The surface that the binder covered on its target, a hydroxylase from Alcaligenaceae (possibly a single domain of it), combined a stretch of strand, the loop leading into it and a second loop near the C-terminus. It presented a mixture of hydrophobic and charged side chains to a helical minibinder of 79 residues. All structures and binding outcomes described here were computed, not measured.

Target sequence: MNDATLRINDFLYDLSEFLDQESYPDFLGCCHEGFRYCVRAYSPELGKDMVWLDHDKASMANMTGMVAQHVRMGGTFTRQVGPARLRELGPGEYEARAKFVVTHTDPAGRSVLFACGTYRDVLADGERLLLKQRDVRLQTRSLGAGIHVPL

Starting binder sequence: GLFDELEELLDKAEKNGNSIPVWEVIIKLARAGIDKEDVFEMADEIDRLIKSGKATPQELVKVAKEYLKEIRKKYEAKQ

Co-folded model of the target and the binder:
């Protein structure tokens, strides 16, 4: 085993692949039972964060179970996740911060920016790594129809 | 004008089952110089409903429509 940085970045890569492949049971299987998922962006106009989503694990399972009904019109999402910077929060618990870009490619093969921002992830490192929190801080502030899929 | 445009945006959002335009309405009200206390009250209530985990997109849009109507009344009364 190498250091925690290699293990956590491999884990984050696996998460991104599950999401790209819409393998949501696999993604959720990597989530802690107390998993929290929040999507937000700062509004200079309001001087505060705008919160679009704030889900526990059950709500995430509900949202992902509905994806085929609402957003699967064609095309694919591809995520580029930059190297995560880690901070140990306590024994067996890490914060991981990584920049991301999500693109959507339609059936005609045209790729456009869907969303970009930063993940602030909290990871529990016990018998295996589990995602305990994903706080998605969007730079993108105009999301059209698009936040019905996990970022 | 502004309020007609924002009401149309929310009508479309309601038909589409999409609550994302609610924040766009709030931002446009703030940019237009609407009383900050009114805009912040709307934003805080939408934030509270989202964090509760119990509001559907349609319920969020309906609440936003109610706030927009009240804000419009206050704005037009001051002119």
């Amino acid at each position: 085993m190498n250091d925690a940085t290699l293990r956590i970045n491999d884990f984050l890569y696996d998460l991104s692949e599950f999401l790209d492949q819409e393998s949501y049971p696999d993604f959720l299987g990597c989530c802690h039972e107390g998993f929290r998922y929040c999507v937000r962006a700062y509004s200079p106009e309001l001087g505060k964060d705008m919160v679009w989503l704030d889900h526990d694990k059950a709500s995430m399972a509900n949202m992902t179970g509905m994806v085929a009904q609402h957003v699967r019109m064609g095309g694919t999402f591809t995520r580029q996740v930059g190297p995560a910077r880690l901070r140990e929060l306590g024994p067996g618990e890490y914060e991981a911060r990584a920049k991301f870009v999500v693109t959507h490619t339609d059936p005609a093969g045209r790729s456009v920016l869907f969303a970009c921002g930063t993940y602030r992830d909290v990871l529990a490192d016990g018998e295996r790594l589990l995602l305990k929190q994903r706080d998605v801080r969007l730079q993108t502030r105009s999301l059209g129809a698009g936040i019905h899929v996990p970022l | 004008g502004l309020f007609d445009e924002l009401e149309e945006l929310l009508d479309k959002a309601e038909k589409n089952g999409n609550s994302i335009p609610v924040w766009e309405v709030i931002i446009k009200l703030a940019r237009a110089g609407i009383d900050k206390e009114d805009v912040f009250e709307m934003a805080d209530e939408i934030d509270r409903l989202i964090k509760s985990g119990k509001a559907t997109p349609q319920e969020l849009v309906k609440v936003a429509k109610e706030y927009l109507k009240e804000i419009r009344k206050k704005y037009e009364a001051k002119q």

Initially, binder W23 in helix 2 lay against target L46, M50 and W52, while binder R31 and D44 formed salt bridges with target E45 and K48, respectively. Each candidate was made from, and compared with, the best design so far.

## Candidate 1: E66I

When E66I was introduced, predicted binding stayed about the same. Neither side chain at this helix 4 position made lasting contact with the target, and the starting design was retained.

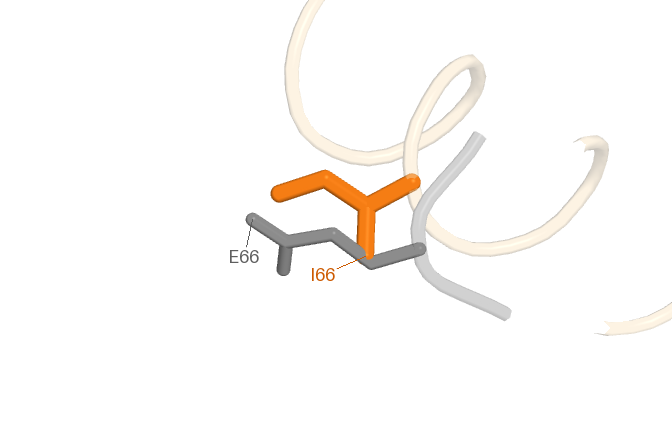
E66I, with the old side chain gray and the new one orange; target residues, blue in close-ups, are too distant to appear here. Here and below, any dashes link polar atoms that lie close in one sampled model; the text counts only contacts that most of the models share.

## Candidate 2: F40I/I50V/K51R/Y75E

The model suggested that F40I/I50V/K51R/Y75E enhanced recognition of the target. In helix 3, binder I40 kept the contact with target L46, and V50 reached target L53 as well as V51. Binder R51 left target V51 and approached the like-charged target R40, while position 75 stayed off the interface. The broader hydrophobic contact may have helped, but no mutation was isolated. All four were carried forward.

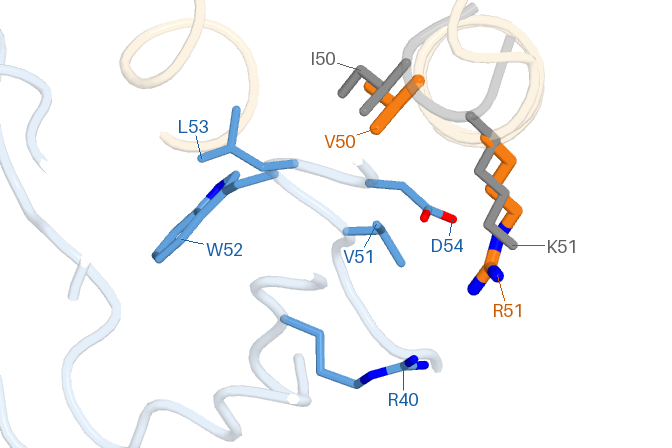
I50V and K51R beside target R40, V51, L53 and D54.

## Candidate 3: I27V/K28E/D47E

For I27V/K28E/D47E, the predicted change in binding was a large increase. Binder V27 exchanged target M50 for L46 while staying against E45, and position 28 made no lasting contact. Where binder D47 had only grazed the strand, E47 formed a salt bridge with target K48 and rested on V51, plausibly through the reach of its extra methylene. Binder W23 and A30 also gained packing against target V51 and E45, respectively. The three mutations were adopted together.

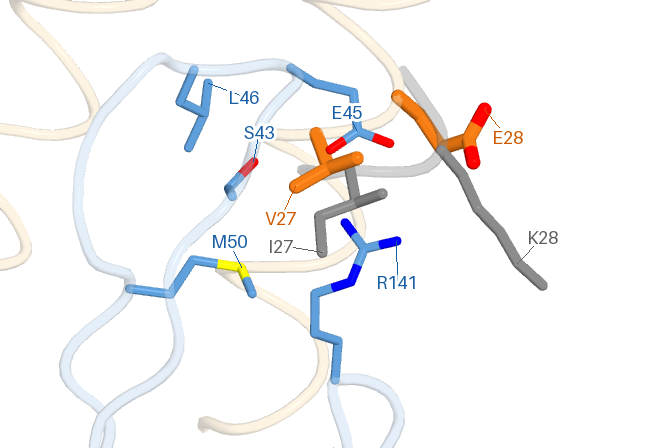
I27V and K28E with target E45, L46, M50 and R141.

## Candidate 4: I20V/I40F/E47D/R51K

Introducing I20V/I40F/E47D/R51K gave looser predicted binding. Binder positions 20 and 40 kept their partners, but D47 lost the salt bridge to target K48, and K51 traded one that R51 now made with target D54 for contact with V51. The lost ion pairs offered a likely explanation, and the set was dropped.

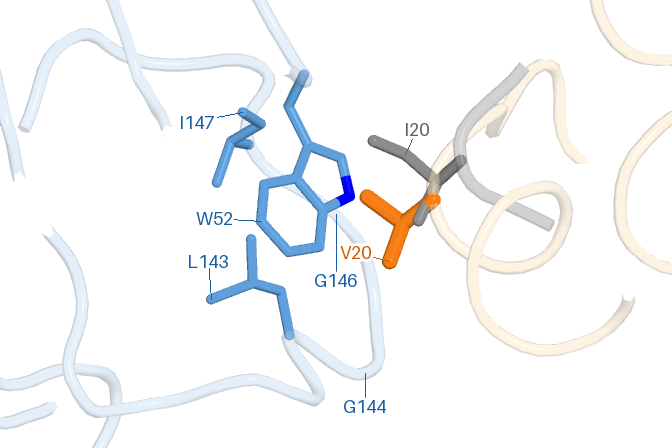
I20V among target W52, L143 and G146.

## Candidate 5: A43R

Modelling indicated that A43R greatly hindered recognition. The alanine in helix 3 had only brushed target K48, whereas arginine pressed against target L46 and K48 and hydrogen-bonded to the D49 backbone. However, binder I20 lost target W52, and binder W23 and V27 lost target L46. The added bulk seemed to disturb the seating of helix 2, and alanine stayed.

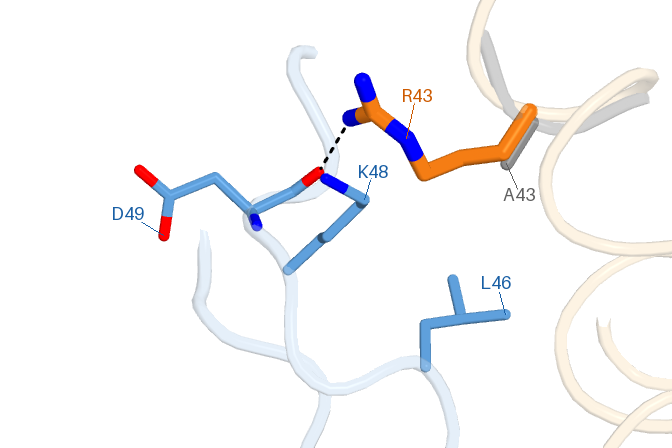
A43R beside target L46, K48 and D49.

## Candidate 6: R31H

The computed effect of R31H was a decrease in binding. Histidine still touched target E45 and hydrogen-bonded to it, but the salt bridge disappeared. A shorter, mostly neutral side chain was probably a poorer partner for this carboxylate, and arginine was kept.

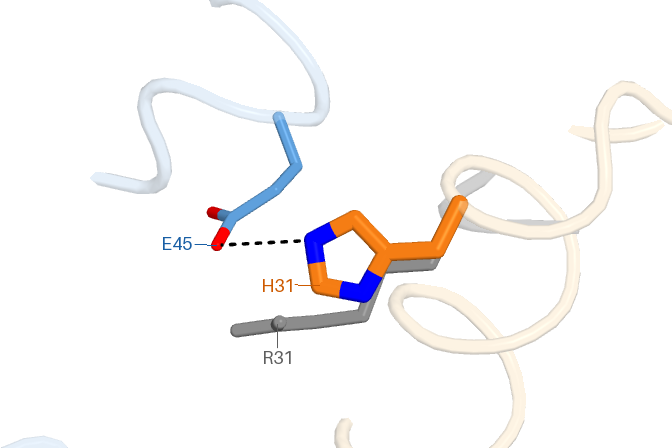
R31H opposite target E45.

## Candidate 7: A30G/R31H/D44N

With A30G/R31H/D44N in place, predicted binding became far looser. Binder G30 no longer touched target E45, H31 again lacked its salt bridge, and neutral N44 gave up another with target K48. Binder V27 also lost target L46. The decline exceeded that for R31H alone, implicating one or both added mutations, and none was retained.

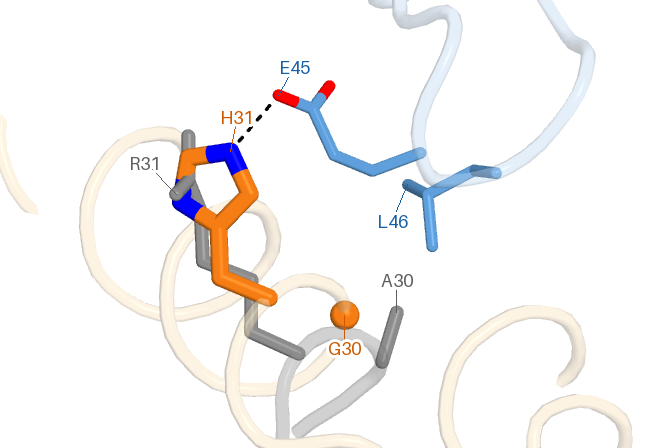
R31H and A30G near target E45 and L46.

## Candidate 8: I20L/I40V/A43L/G53E

According to the model, I20L/I40V/A43L/G53E strongly impaired recognition. Binder L20 kept target W52 but exchanged L143 and G146 for G144, and binder V40 scarcely reached target L46. Binder L43 met target K48 and M50, while E53, in a loop, paired with target R36 but sat near the like-charged D56. Binder W23 and I26 both lost target L46, suggesting that the new contacts displaced existing ones. The candidate was discarded.

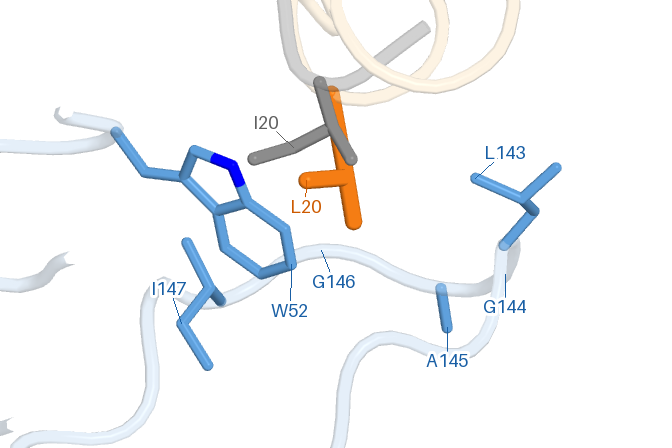
I20L with target W52 and the loop from L143 to I147.

## Candidate 9: E47H

For E47H, the prediction was a large decrease in binding. Histidine preserved the contact with target V51 but not the salt bridge with K48, and binder W23 and V27 lost target L46. This single mutation suggested that packing at position 47 was insufficient without the negative charge, and glutamate remained.

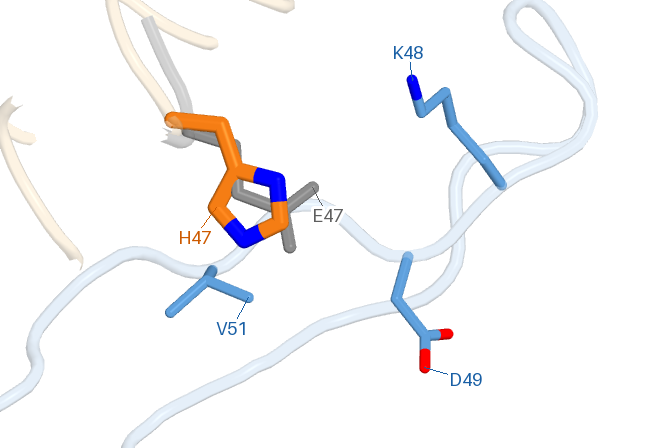
E47H beside target K48, D49 and V51.

## Candidate 10: A30Y

When A30Y was introduced, modelled binding loosened. Tyrosine added target L46 to alanine's contact with E45, but binder W23 lost its packing against target V51. The ring may have been too large for this part of helix 2, and it was not kept.

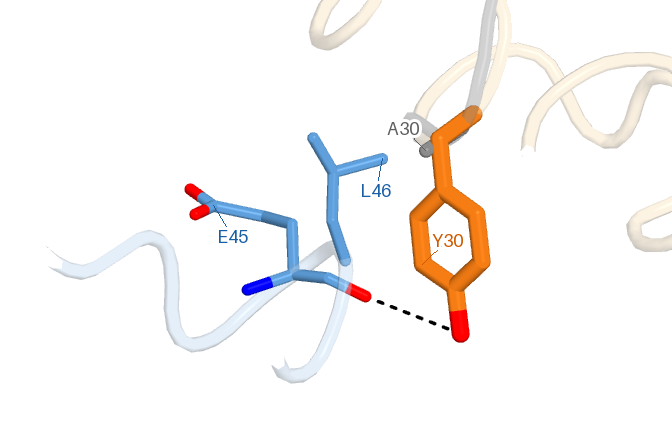
A30Y against target E45 and L46.

## Candidate 11: I20V/A30G/R31M/R51D

The model suggested that I20V/A30G/R31M/R51D severely hindered recognition. The binder could not be placed reliably, so no new contacts could explain the result. The two replaced arginines had formed salt bridges with target E45 and D54, whose loss may have contributed. The set was rejected.

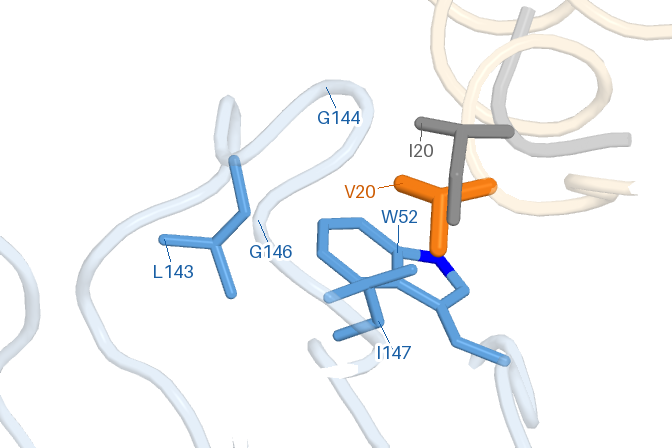
I20V shown with target W52, L143 and G146.

## Candidate 12: A30F

The predicted result of A30F was a large fall in binding. Like tyrosine, phenylalanine touched target L46 as well as E45, and this time binder I40 lost target L46. Both aromatic replacements thus pointed to limited room at position 30, where alanine was retained.

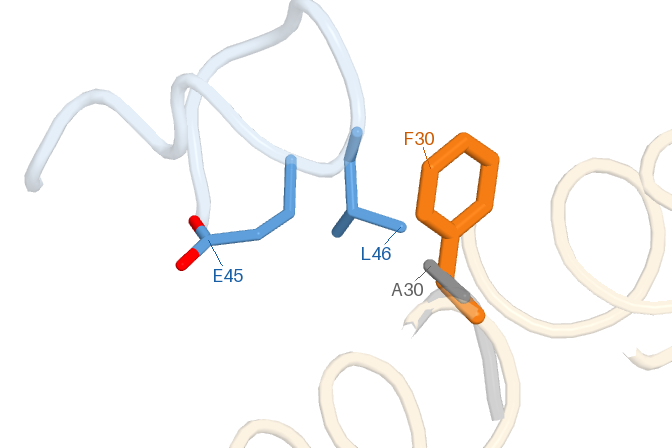
A30F against target E45 and L46.

## Candidate 13: N18H

Introducing N18H weakened predicted binding. Both asparagine and histidine in this binder loop merely skimmed target A145, so the contacts did not explain the difference. Asparagine stayed.

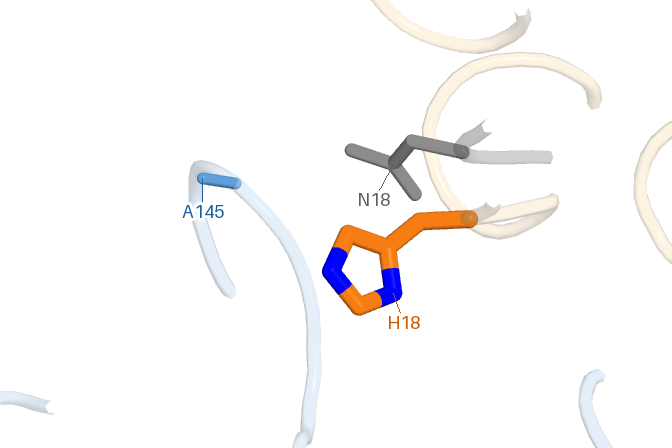
N18H near target A145.

## Candidate 14: V27I/E47D/R51K

In the model, V27I/E47D/R51K greatly reduced recognition. These reversions moved binder position 27 from target L46 back to M50, and replaced the salt bridge from position 51 to target D54 with packing on V51. Binder D47 still paired with target K48 but lacked the V51 contact, hinting that length mattered alongside charge. Binder W23 and A30 also lost the packing gained in candidate 3, and the reversions were dropped.

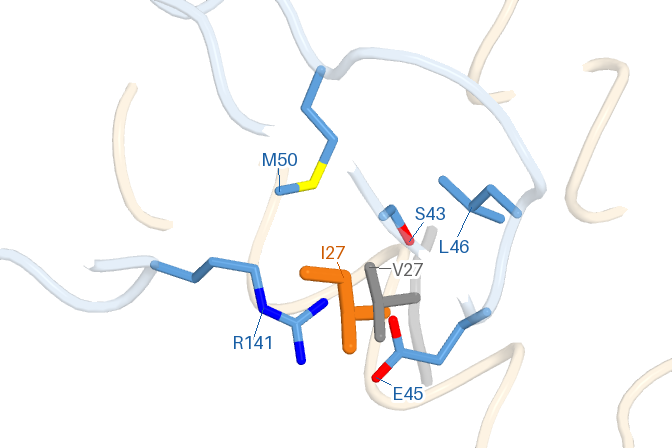
V27I with target E45, L46 and M50.

## Candidate 15: V27N/I40R/A43Q/G53K

For V27N/I40R/A43Q/G53K, the computed change in binding was a steep decrease. Binder N27 and R40 exchanged their earlier packing for hydrogen bonds to the target backbone at R141 and L46, respectively, with the arginine also lying on target K48. Binder Q43 spread over target L46, K48 and M50, and binder K53 met target D54 and H55 near the like-charged R36. As in the other candidates that enlarged position 43, crowding was a possible cause. None of the four was kept.

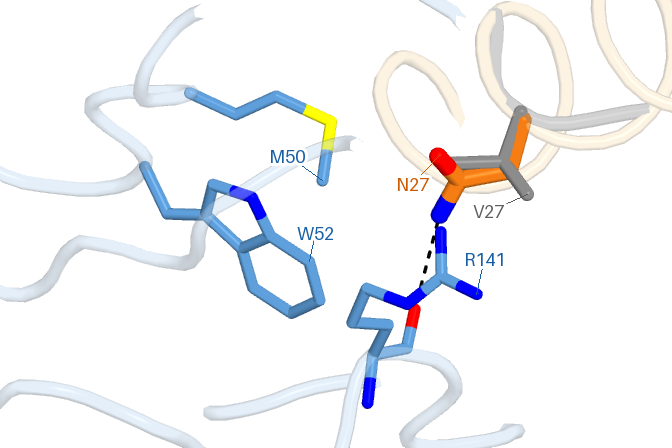
V27N with target M50, W52 and R141, the old binder overlaid on the new pose.

## Candidate 16: V27H

When V27H was introduced, predicted binding tightened. Valine had faced target E45 and L46, whereas histidine lay against R141 and S142 in the C-terminal loop. In the shifted pose, binder L9 and P21 gained target A145, and I20 gained target L53. Binder W23 gave up target L46 and V51, so those contacts were apparently dispensable when others replaced them. The flat, polar ring may have suited its new polar neighbours, and this became the best design so far.

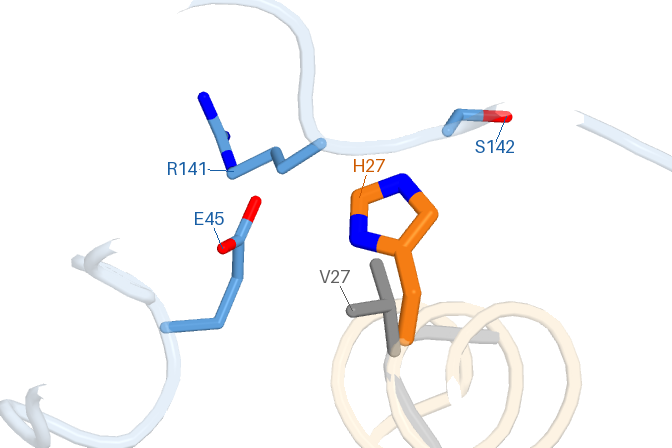
V27H with target E45, R141 and S142, the old binder overlaid on the new pose.

## Candidate 17: P21A/H27I/V50T

Modelling suggested that P21A/H27I/V50T hindered recognition. Binder I27 returned to target E45 and M50, A21 lost target A145, and the more polar T50 kept target L53 but not W52. Binder W23 and I26 now touched target L46, while L9 and N18 lost target A145 and H148. Partial withdrawal from the C-terminal loop may have been responsible, and the mutations were not adopted.

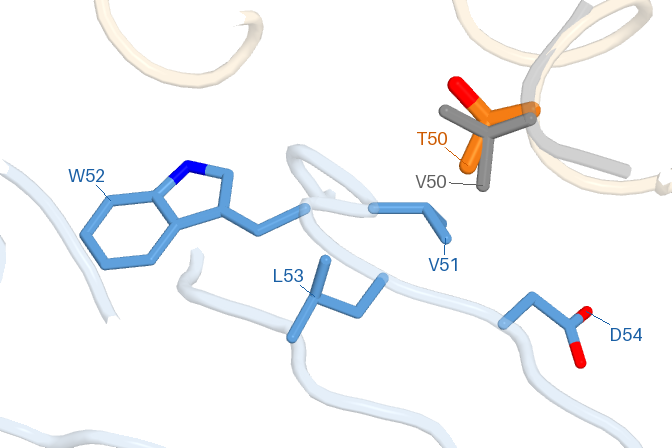
V50T beside target V51, W52, L53 and D54.

## The resulting design and the target's preferences

Candidate 16 was the best design overall, with a confidently modelled interface and far better predicted binding than the start. It carried I27H/K28E/F40I/D47E/I50V/K51R/Y75E.

Final binder sequence: GLFDELEELLDKAEKNGNSIPVWEVIHELARAGIDKEDVIEMADEIERLVRSGKATPQELVKVAKEYLKEIRKKEEAKQ

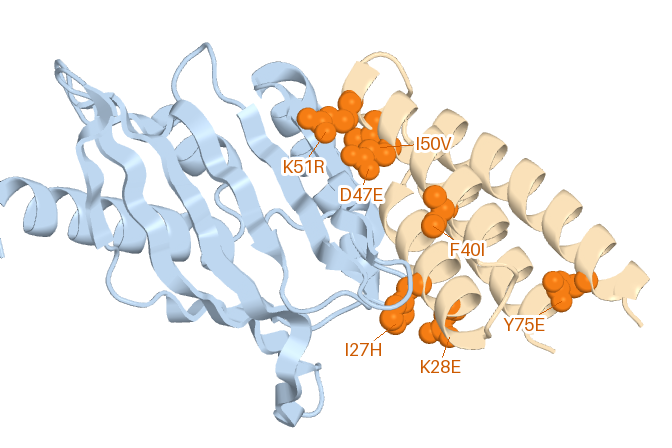
The final complex, with the target pale blue, the binder pale orange and side chains that differ from the start as orange spheres.

The predictions favored a binder that covered the strand and both loops. Its hydrophobic centre placed W23 on target M50 and W52, I20 on target L53, L143 and G146, and V50 on target W52 and L53, with I40 and its neighbours around target L46. Along the C-terminal loop, the preferred design set histidine at 27 against target R141 and S142, used E24 for hydrogen bonds, and brought L9 and P21 onto target A145.

Around this centre, the predictions favored acidic side chains at 44 and 47 facing target K48, particularly glutamate at 47, which also reached hydrophobic strand residues. Arginine was preferred to histidine at 31, opposite target E45, and alanine was preferred at 30 and 43. The changes to avoid were removing those charges and adding bulk at either alanine, since larger side chains there made more contacts of their own yet consistently lowered predicted binding.